Shaping a nanobody against PqqD

The target is coenzyme PQQ biosynthesis protein PqqD, from the Terrabacteria group: MGINFAMRVSVPEDVLIRELDGESVILNLKSERYFGLDEVGTRMWEVLSTSETIADAYQTLLSEYDVVPEQLQSDLDNLLEQLIQNGLINVSN

The starting binder is a nanobody (VHH): QVQLVESGGGLVQAGGSLRLSCAASERISDSYLMGWFRQAPGKEREFVAAIFWSDGSTDYADSVKGRFTISRDNNKNTISLQMNSLKPEDTAVYYCAAFRLDFNGGFGKLDAHWGQGTQVTVSS

The predicted pose of the binder on its target:
């Protein structure tokens, strides 16, 4: 079962993200694990973190990229799964 | 392996100033983010300040903005943290950290290096 796009995202208190030349470093200060996002991943995260729901973020990203909708959905699902698994975002109803 | 050594900690009166330094054992490449973190007794380690080695751009925790300044010296492979207007709440062990930004596409785990820490104590 994939992630329900009607859900909201939030960034945990101890997660720090900083951008370098369009890419990002994400620091999970509690787990002391550190991650990077490339240019596209950085934009996806930014839109996710500033949108009310994942569905809203999806629509925004669909308008920004020349991509087949199903491919964007898959890419967004994959990124969200990685972020959740590593404690970098939370999802909620 | 990069080794980081902090110095400059000590005891200071509230309102005073200290300057911390962190020396790296090897040349730091443009693909590093370096910074300062701190940990007070019984609390989680928290971000203080960071500097991107490539262009010198900086970022600060809200609690220290306007009081602390991070800087770098490429010739000496060091970063510094100038701490002004110190408060008792700034009391902590301060750690230097270096994060290698050598990720290749998408999402990836980063390597991090930490110093041993230097104590800063601000008396009221």
């Amino acid at each position: 079962m994939g992630i329900n796009f009607a859900m909201r995202v939030s960034v945990p208190e101890d997660v720090l993200i900083r951008e370098l030349d369009g890419e990002s470093v994400i620091l999970n200060l509690k787990s002391e694990r550190y991650f990077g996002l490339d240019e596209v991943g950085t934009r996806m995260w930014e839109v996710l973190s500033t949108s009310e729901t994942i569905a809203d973020a999806y629509q925004t990203l669909l308008s920004e990229y020349d991509v087949v909708p199903e491919q964007l959905q898959s890419d967004l699902d994959n990124l969200l799964e990685q972020l959740i698994q590593n404690g970098l975002i939370n999802v909620s109803n | 392996q990069v080794q980081l050594v902090e110095s400059g900690g000590g005891l200071v009166q509230a309102g005073g100033s200290l300057r911390l330094s962190c020396a790296a054992s090897e040349r730091i490449s443009d693909s590093y983010l370096m910074g300062w973190f701190r940990q007070a007794p019984g609390k989680e380690r928290e971000f203080v300040a960071a500097i991107f080695w490539s262009d010198g751009s900086t970022d600060y925790a809200d609690s220290v903005k306007g009081r602390f300044t991070i800087s770098r010296d490429n010739n000496k492979n060091t970063i510094s943290l100038q701490m002004n207007s110190l408060k008792p709440e700034d009391t902590a062990v301060y750690y230097c950290a270096a994060f290698r930004l050598d990720f290749n596409g998408g999402f990836g785990k980063l390597d991090a290096h930490w110093g041993q820490g230097t104590q800063v104590t601000v008396s009221s």

The site centres on target strands spanning R18 to L37, with an adjoining helix that carries Q82 and L83. The binder's CDR3 loop forms backbone hydrogen bonds with target Y34, G36 and D38, and places F107 between strand and helix. CDR2 faces target R18, L20 and D21.

All structures and binding effects here are inferred by computation, not observed in experiments. Each step changes the baseline, the best design so far. Numbering is sequential along each chain rather than by an antibody scheme, and residues belong to the binder unless marked as the target's.

Step 1. What do F52V, L101M and G105R do to the starting design?

Prediction: Binding is expected to stay about the same, so the baseline stands. The smaller V52 keeps target L20 but loses R18. In CDR3, M101 gives up target V25 and only grazes L20 and E23, while R105 gains no real hold on target D38.

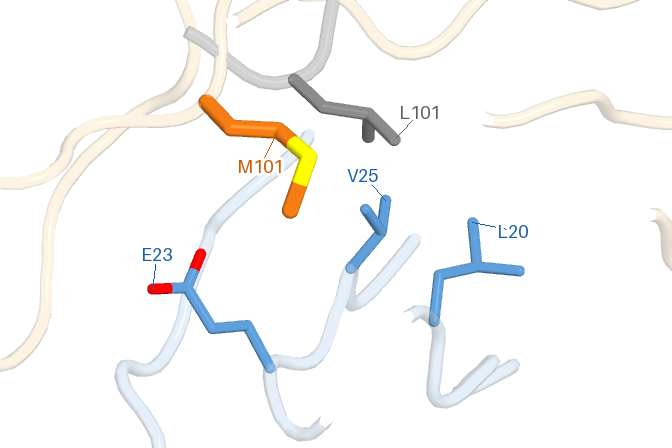
L101M near target L20, E23 and V25, with the old side chain gray, the new one orange and target residues blue. In every panel, a dashed line is a polar contact in that particular model; the discussion ignores those that don't recur across predictions.

Step 2. How does F52L fare with F99I?

Prediction: The pair is predicted to bind about as well, and is not kept. Position 52 moves from target R18 and L20 to D21. In CDR3, I99 loses the aromatic contact with target Y34 and merely brushes V25, at no evident net cost.

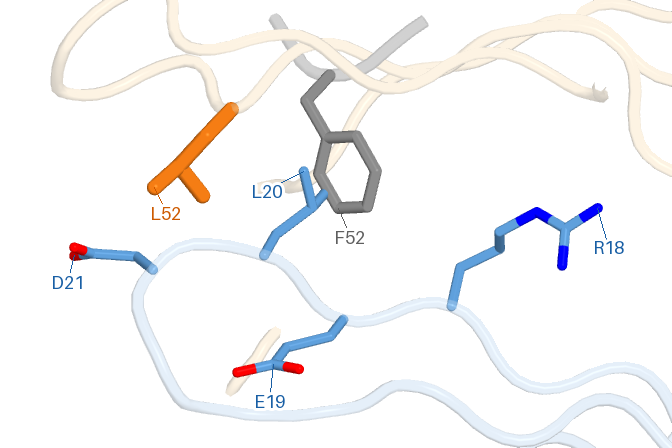
F52L beside target R18, L20 and D21.

Step 3. What if F52L comes with G106F and G108Y?

Prediction: Modelled stability is little changed, and the baseline stays. Both new CDR3 rings preserve the backbone bonds to target D38 and G36, and F106 reaches target V40 and D75. L52 only skims target L20. Added contact does not always bring a net gain.

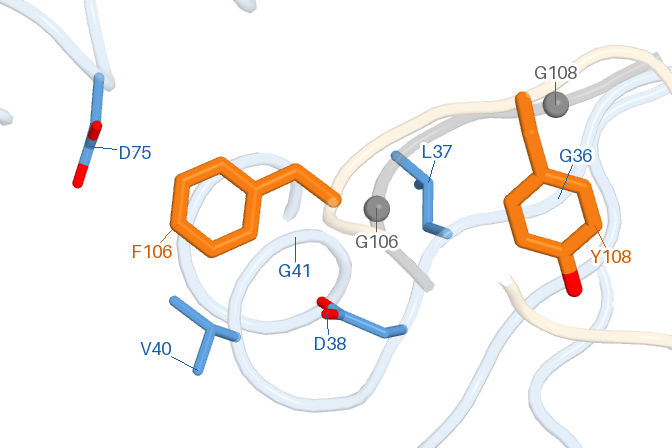
G106F and G108Y with target G36, D38, V40 and D75.

Step 4. What follows from F52L, K109E and A112V?

Prediction: These changes are predicted to stabilize the complex, and all three enter the baseline. E109 keeps its contact with target F35 and adds a salt bridge to R33. L52 rests on target L20, and V112 on target Y34. Reversing a positive charge beside an arginine is a plausible source of the gain, though it is not tested alone.

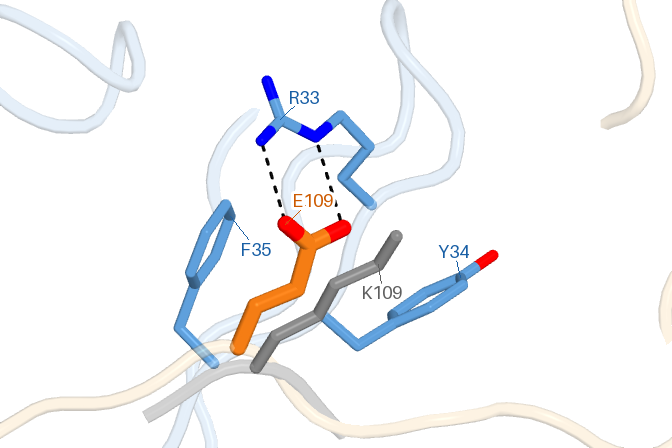
K109E with target R33, Y34 and F35.

Step 5. How does the baseline respond to L52P and F99R?

Prediction: The variant is predicted to bind worse and is dropped. It cannot be placed reliably, so its contacts are unknown. Proline may distort CDR2 where leucine meets target L20, or arginine may be a poor substitute for the ring against target Y34.

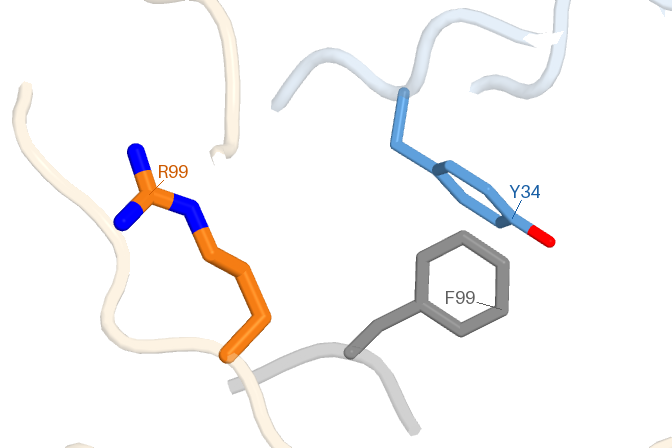
F99R with target Y34.

Step 6. What does V112W do alone?

Prediction: It is predicted to destabilize the complex, so valine stays. V112 lies against target Y34, whereas the tryptophan variant has no dependable bound model. The space beside that tyrosine may be too small for an indole ring.

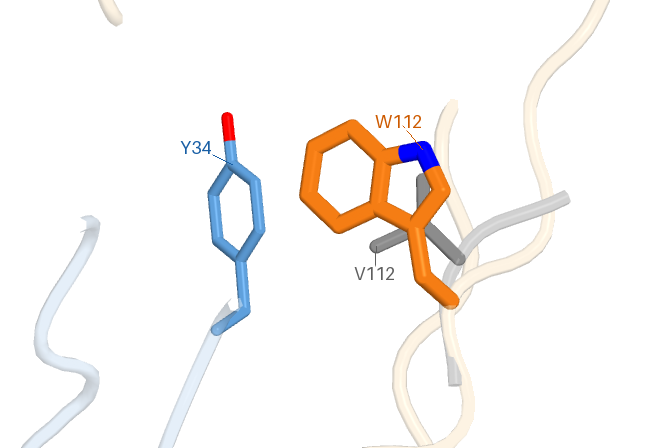
V112W with target Y34.

Step 7. What comes of L33K with F99V?

Prediction: No clear change in binding is expected, and neither is kept. In CDR1, K33 trades a faint contact with target V25 for a hydrogen bond to the backbone of L20, while V99 loses target Y34. The binder shifts, bringing D55 near the like-charged target D21. Gains and losses may cancel.

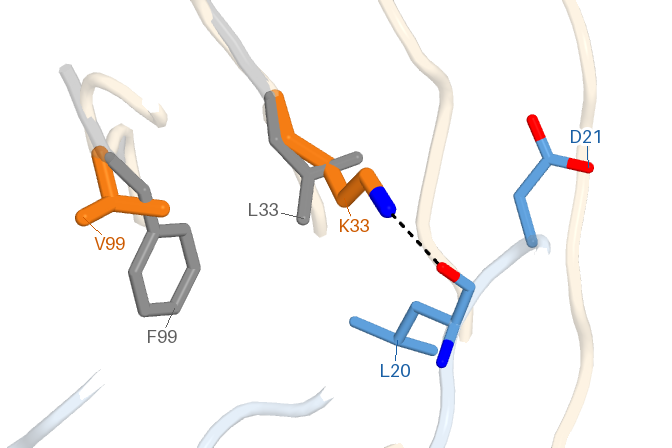
L33K and F99V with target L20 and D21, the old binder laid onto the new pose.

Step 8. What is the effect of S57T, L101Y and G108N?

Prediction: Computed binding is about level, leaving the baseline in place. Y101 keeps target V25 and exchanges L20 for E23, and T57 loses a marginal contact with target R18. N108 retains the bond to target G36, which needs only backbone atoms.

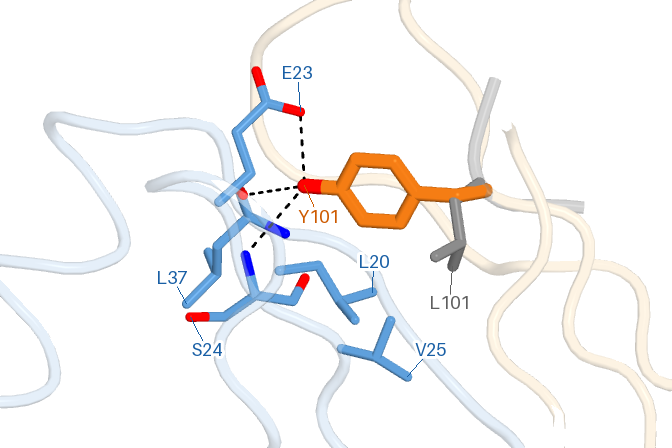
L101Y among target L20, E23 and V25.

Step 9. Where do L52Y, F107L and V112I lead?

Prediction: This design is predicted to bind worse and is set aside. All three side chains keep their target neighbours, so their own contacts do not explain it. Elsewhere, G106 loses its backbone bond to target D38, E109 loses packing against target R33, and D55 approaches target D21. The new shapes may seat the binder less well.

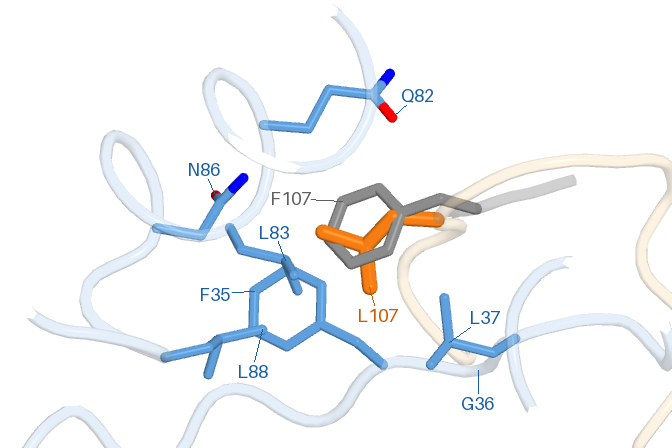
F107L among target F35, L37, Q82, L83 and L88.

Step 10. What happens with F99Y and L110A?

Prediction: Together they are predicted to destabilize the complex, and the baseline holds. L110 covers target V25, Y34, F35 and G36, but alanine reaches only Y34, though the backbone bond survives. Y99 keeps target Y34 and adds V25, so the loss of leucine's hydrophobic bulk seems the likelier cause.

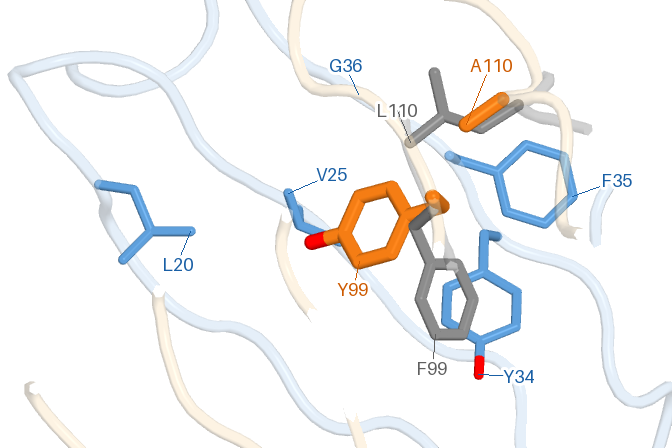
L110A and F99Y with target V25, Y34, F35 and G36.

Step 11. How do D59I, F103L and E109D fare?

Prediction: Worse binding is predicted, and none is kept. In the baseline, D59 meets target R18, F103 meets target E23 and G36, and E109 pairs with target R33. The variant yields no trustworthy structure. Removing one acid and shortening another could weaken both arginine contacts, but the lost ring may also matter.

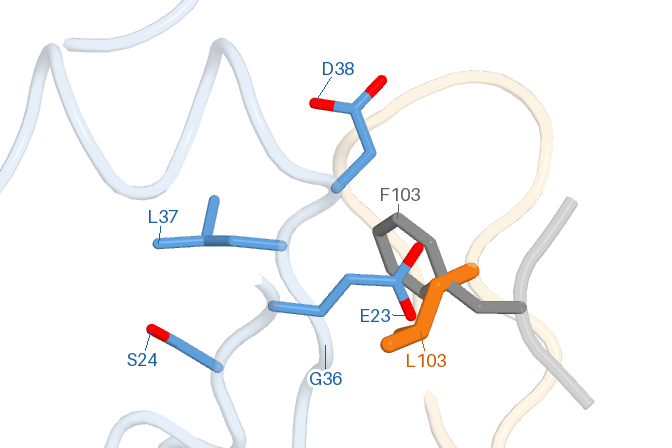
F103L near target E23, G36 and L37.

Step 12. What do F107I and V112T bring?

Prediction: The complex is expected to be about as stable, and the baseline remains. I107 loses target F35, N86 and L88 but keeps L37, Q82 and L83 and gains L79. T112, close to valine in size, still meets target Y34. Position 107 apparently can do without an aromatic ring.

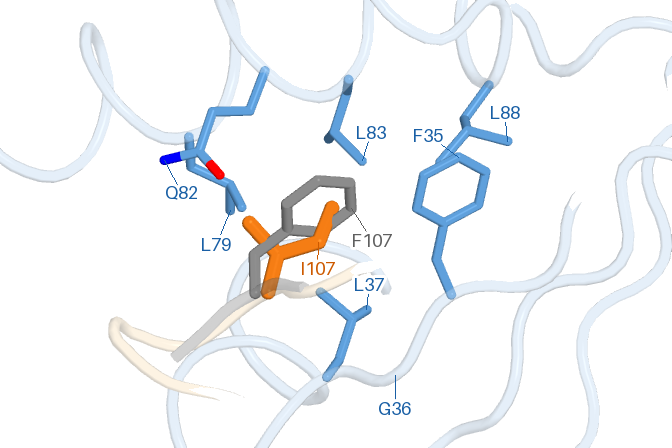
F107I among target L37, L79, Q82 and L83.

Step 13. What results from D59V, G108S and E109S?

Prediction: The trio is predicted to bind worse and is discarded. S109 still touches target F35 but loses the salt bridge to R33. V59 lies against target R18 and L20 without a charge, and S108 keeps its backbone bond. Losing acids beside the target's arginines is a reasonable explanation, although their effects cannot be separated.

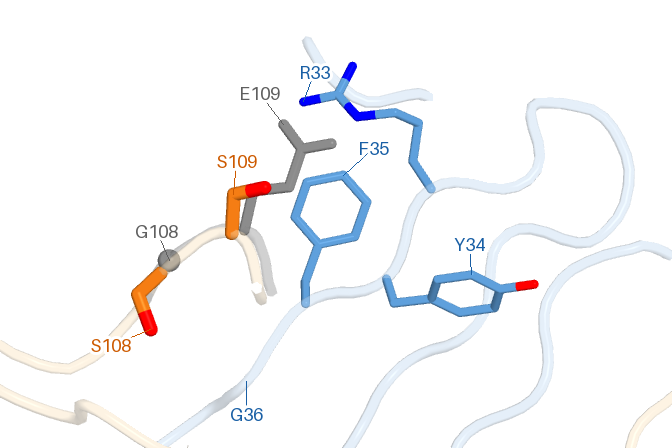
E109S and G108S with target R33, F35 and G36.

Step 14. What if G108S is paired with F107M?

Prediction: Predicted binding hardly moves, and the baseline is retained. Flexible, nonpolar M107 fills much the same pocket as phenylalanine, gaining target L79 and losing N86. S108 again bonds to target G36, and its tolerance here suggests that the other changes drive the loss in step 13.

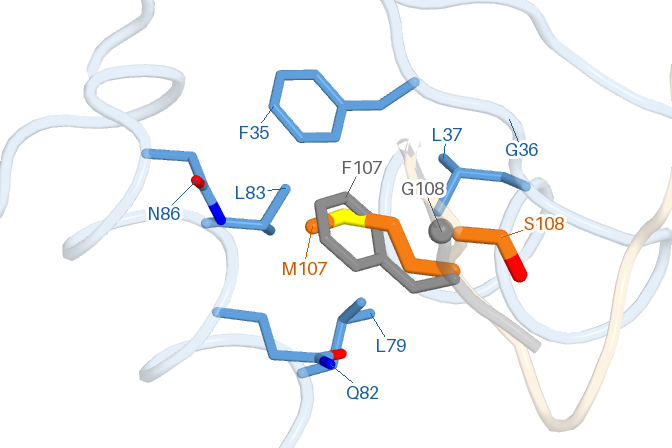
F107M and G108S with target F35, G36, L37, L79 and L83.

Step 15. How do T58A, G108L and V112D affect the complex?

Prediction: They are predicted to destabilize it and are not adopted. Position 58 loses a backbone hydrogen bond to target R18, while L108 keeps its bond to target G36. D112 sets a charge against target Y34, and E109 loses packing with target R33. Partly burying aspartate may be costly, but no change is isolated.

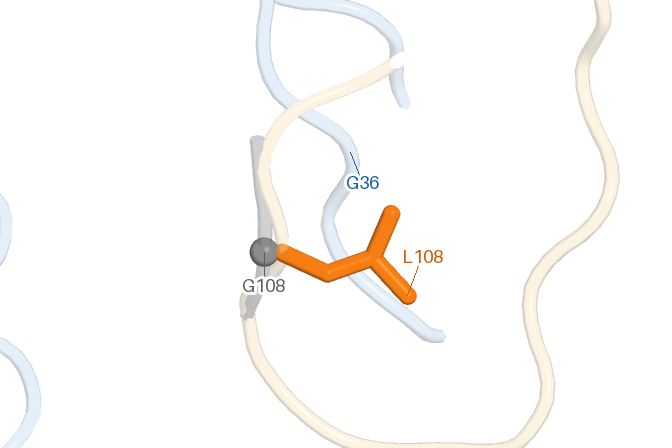
G108L beside target G36.

Step 16. What does L33T do alone?

Prediction: The design is predicted to bind about the same, so leucine stays. One glancing contact, with target V25, gives way to another, with L20. The binder shifts, and framework F47 moves from target L16 and L29 to R18. Position 33 seems to contribute little.

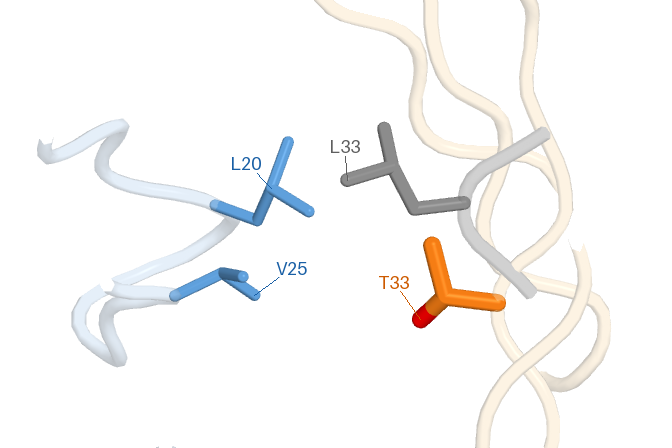
L33T near target L20 and V25.

Step 17. What follows from L52I and D55S?

Prediction: The design is predicted to bind far better and becomes the baseline. D55 has no steady partner and, in several earlier models, lies near the negative target D21. S55 instead hydrogen bonds to that aspartate, and so does S57. I52 touches target L20 and D21, and framework contacts rearrange. Replacing a possible repulsion with hydrogen bonds probably helps.

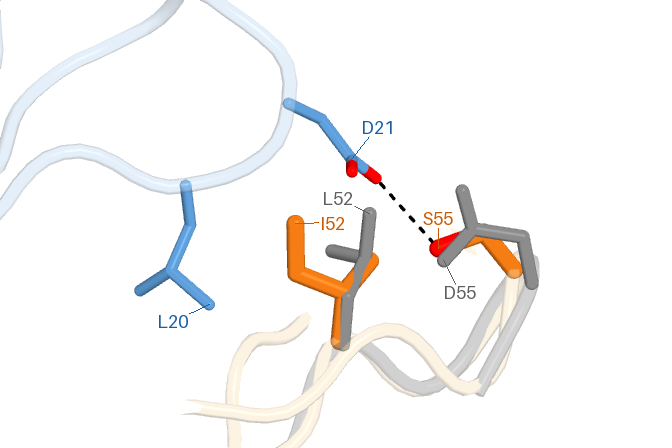
L52I and D55S with target L20 and D21, the old binder laid onto the new pose.

Step 18. What happens with S55D and F107S?

Prediction: They are predicted to destabilize the complex greatly and are dropped. No reliable bound arrangement emerges. Aspartate returns a negative charge to the position that bonds with target D21, and small, polar serine is unlikely to fill the pocket lined by target F35, L37, L79, L83 and L88. Either or both could be responsible.

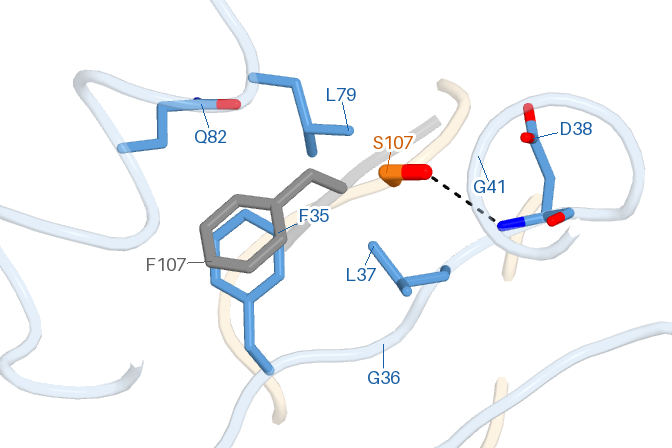
F107S with target F35, L37, L79 and Q82.

Step 19. What does I52L do alone?

Prediction: Leucine is predicted to stabilize the complex and is kept. Both isomers touch target L20 and D21, so their partners do not explain the difference. L33 and F99 gain contact with target V25 while F37 loses target Y34, suggesting that the altered branching lets the binder settle differently.

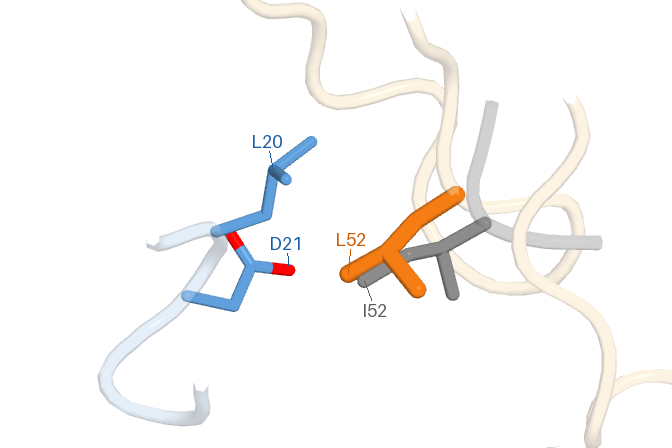
I52L beside target L20 and D21.

The best design carries F52L, D55S, K109E and A112V, and is predicted to bind far better than the start, with a confidently modelled interface. Its sequence is: QVQLVESGGGLVQAGGSLRLSCAASERISDSYLMGWFRQAPGKEREFVAAILWSSGSTDYADSVKGRFTISRDNNKNTISLQMNSLKPEDTAVYYCAAFRLDFNGGFGELDVHWGQGTQVTVSS

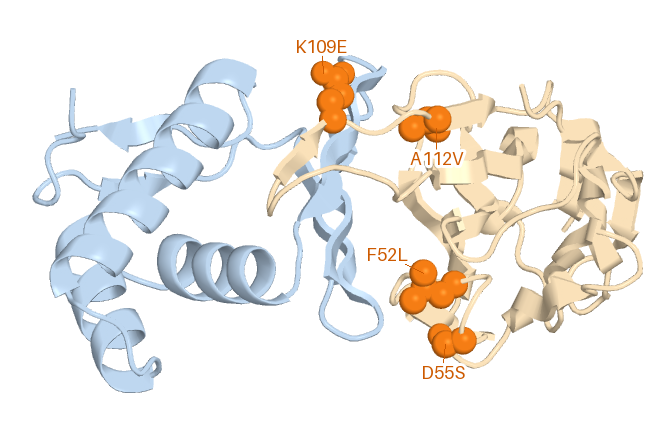
The final complex, with the target pale blue, the binder pale orange and side chains that differ from the start as orange spheres.

What does this target want from a binder? In CDR2, the predictions favor a small, neutral hydrogen bond donor at 55, joining S57 against target D21. The designs from steps 4 and 19 differ only by D55S, which ties a large predicted gain to that change. Beside it, leucine is preferred to isoleucine at 52. Acids are favored opposite the target's arginines, with E109 facing target R33 and D59 facing target R18, though that evidence comes from combined changes.

In CDR3, the predictions favor keeping the backbone bonds to target Y34, G36 and D38, supported by hydrophobic side chains. That means leucine at 110, a compact residue such as valine at 112, and phenylalanine in the pocket at 107, where isoleucine and methionine also appear tolerated. Positions 33, 101 and 108 seem more permissive. The clearest things to avoid are an acid at 55 and tryptophan at 112. Less certainly, the predictions also argue against a charge at 112, small side chains at 107 or 110, and giving up the glutamate at 109.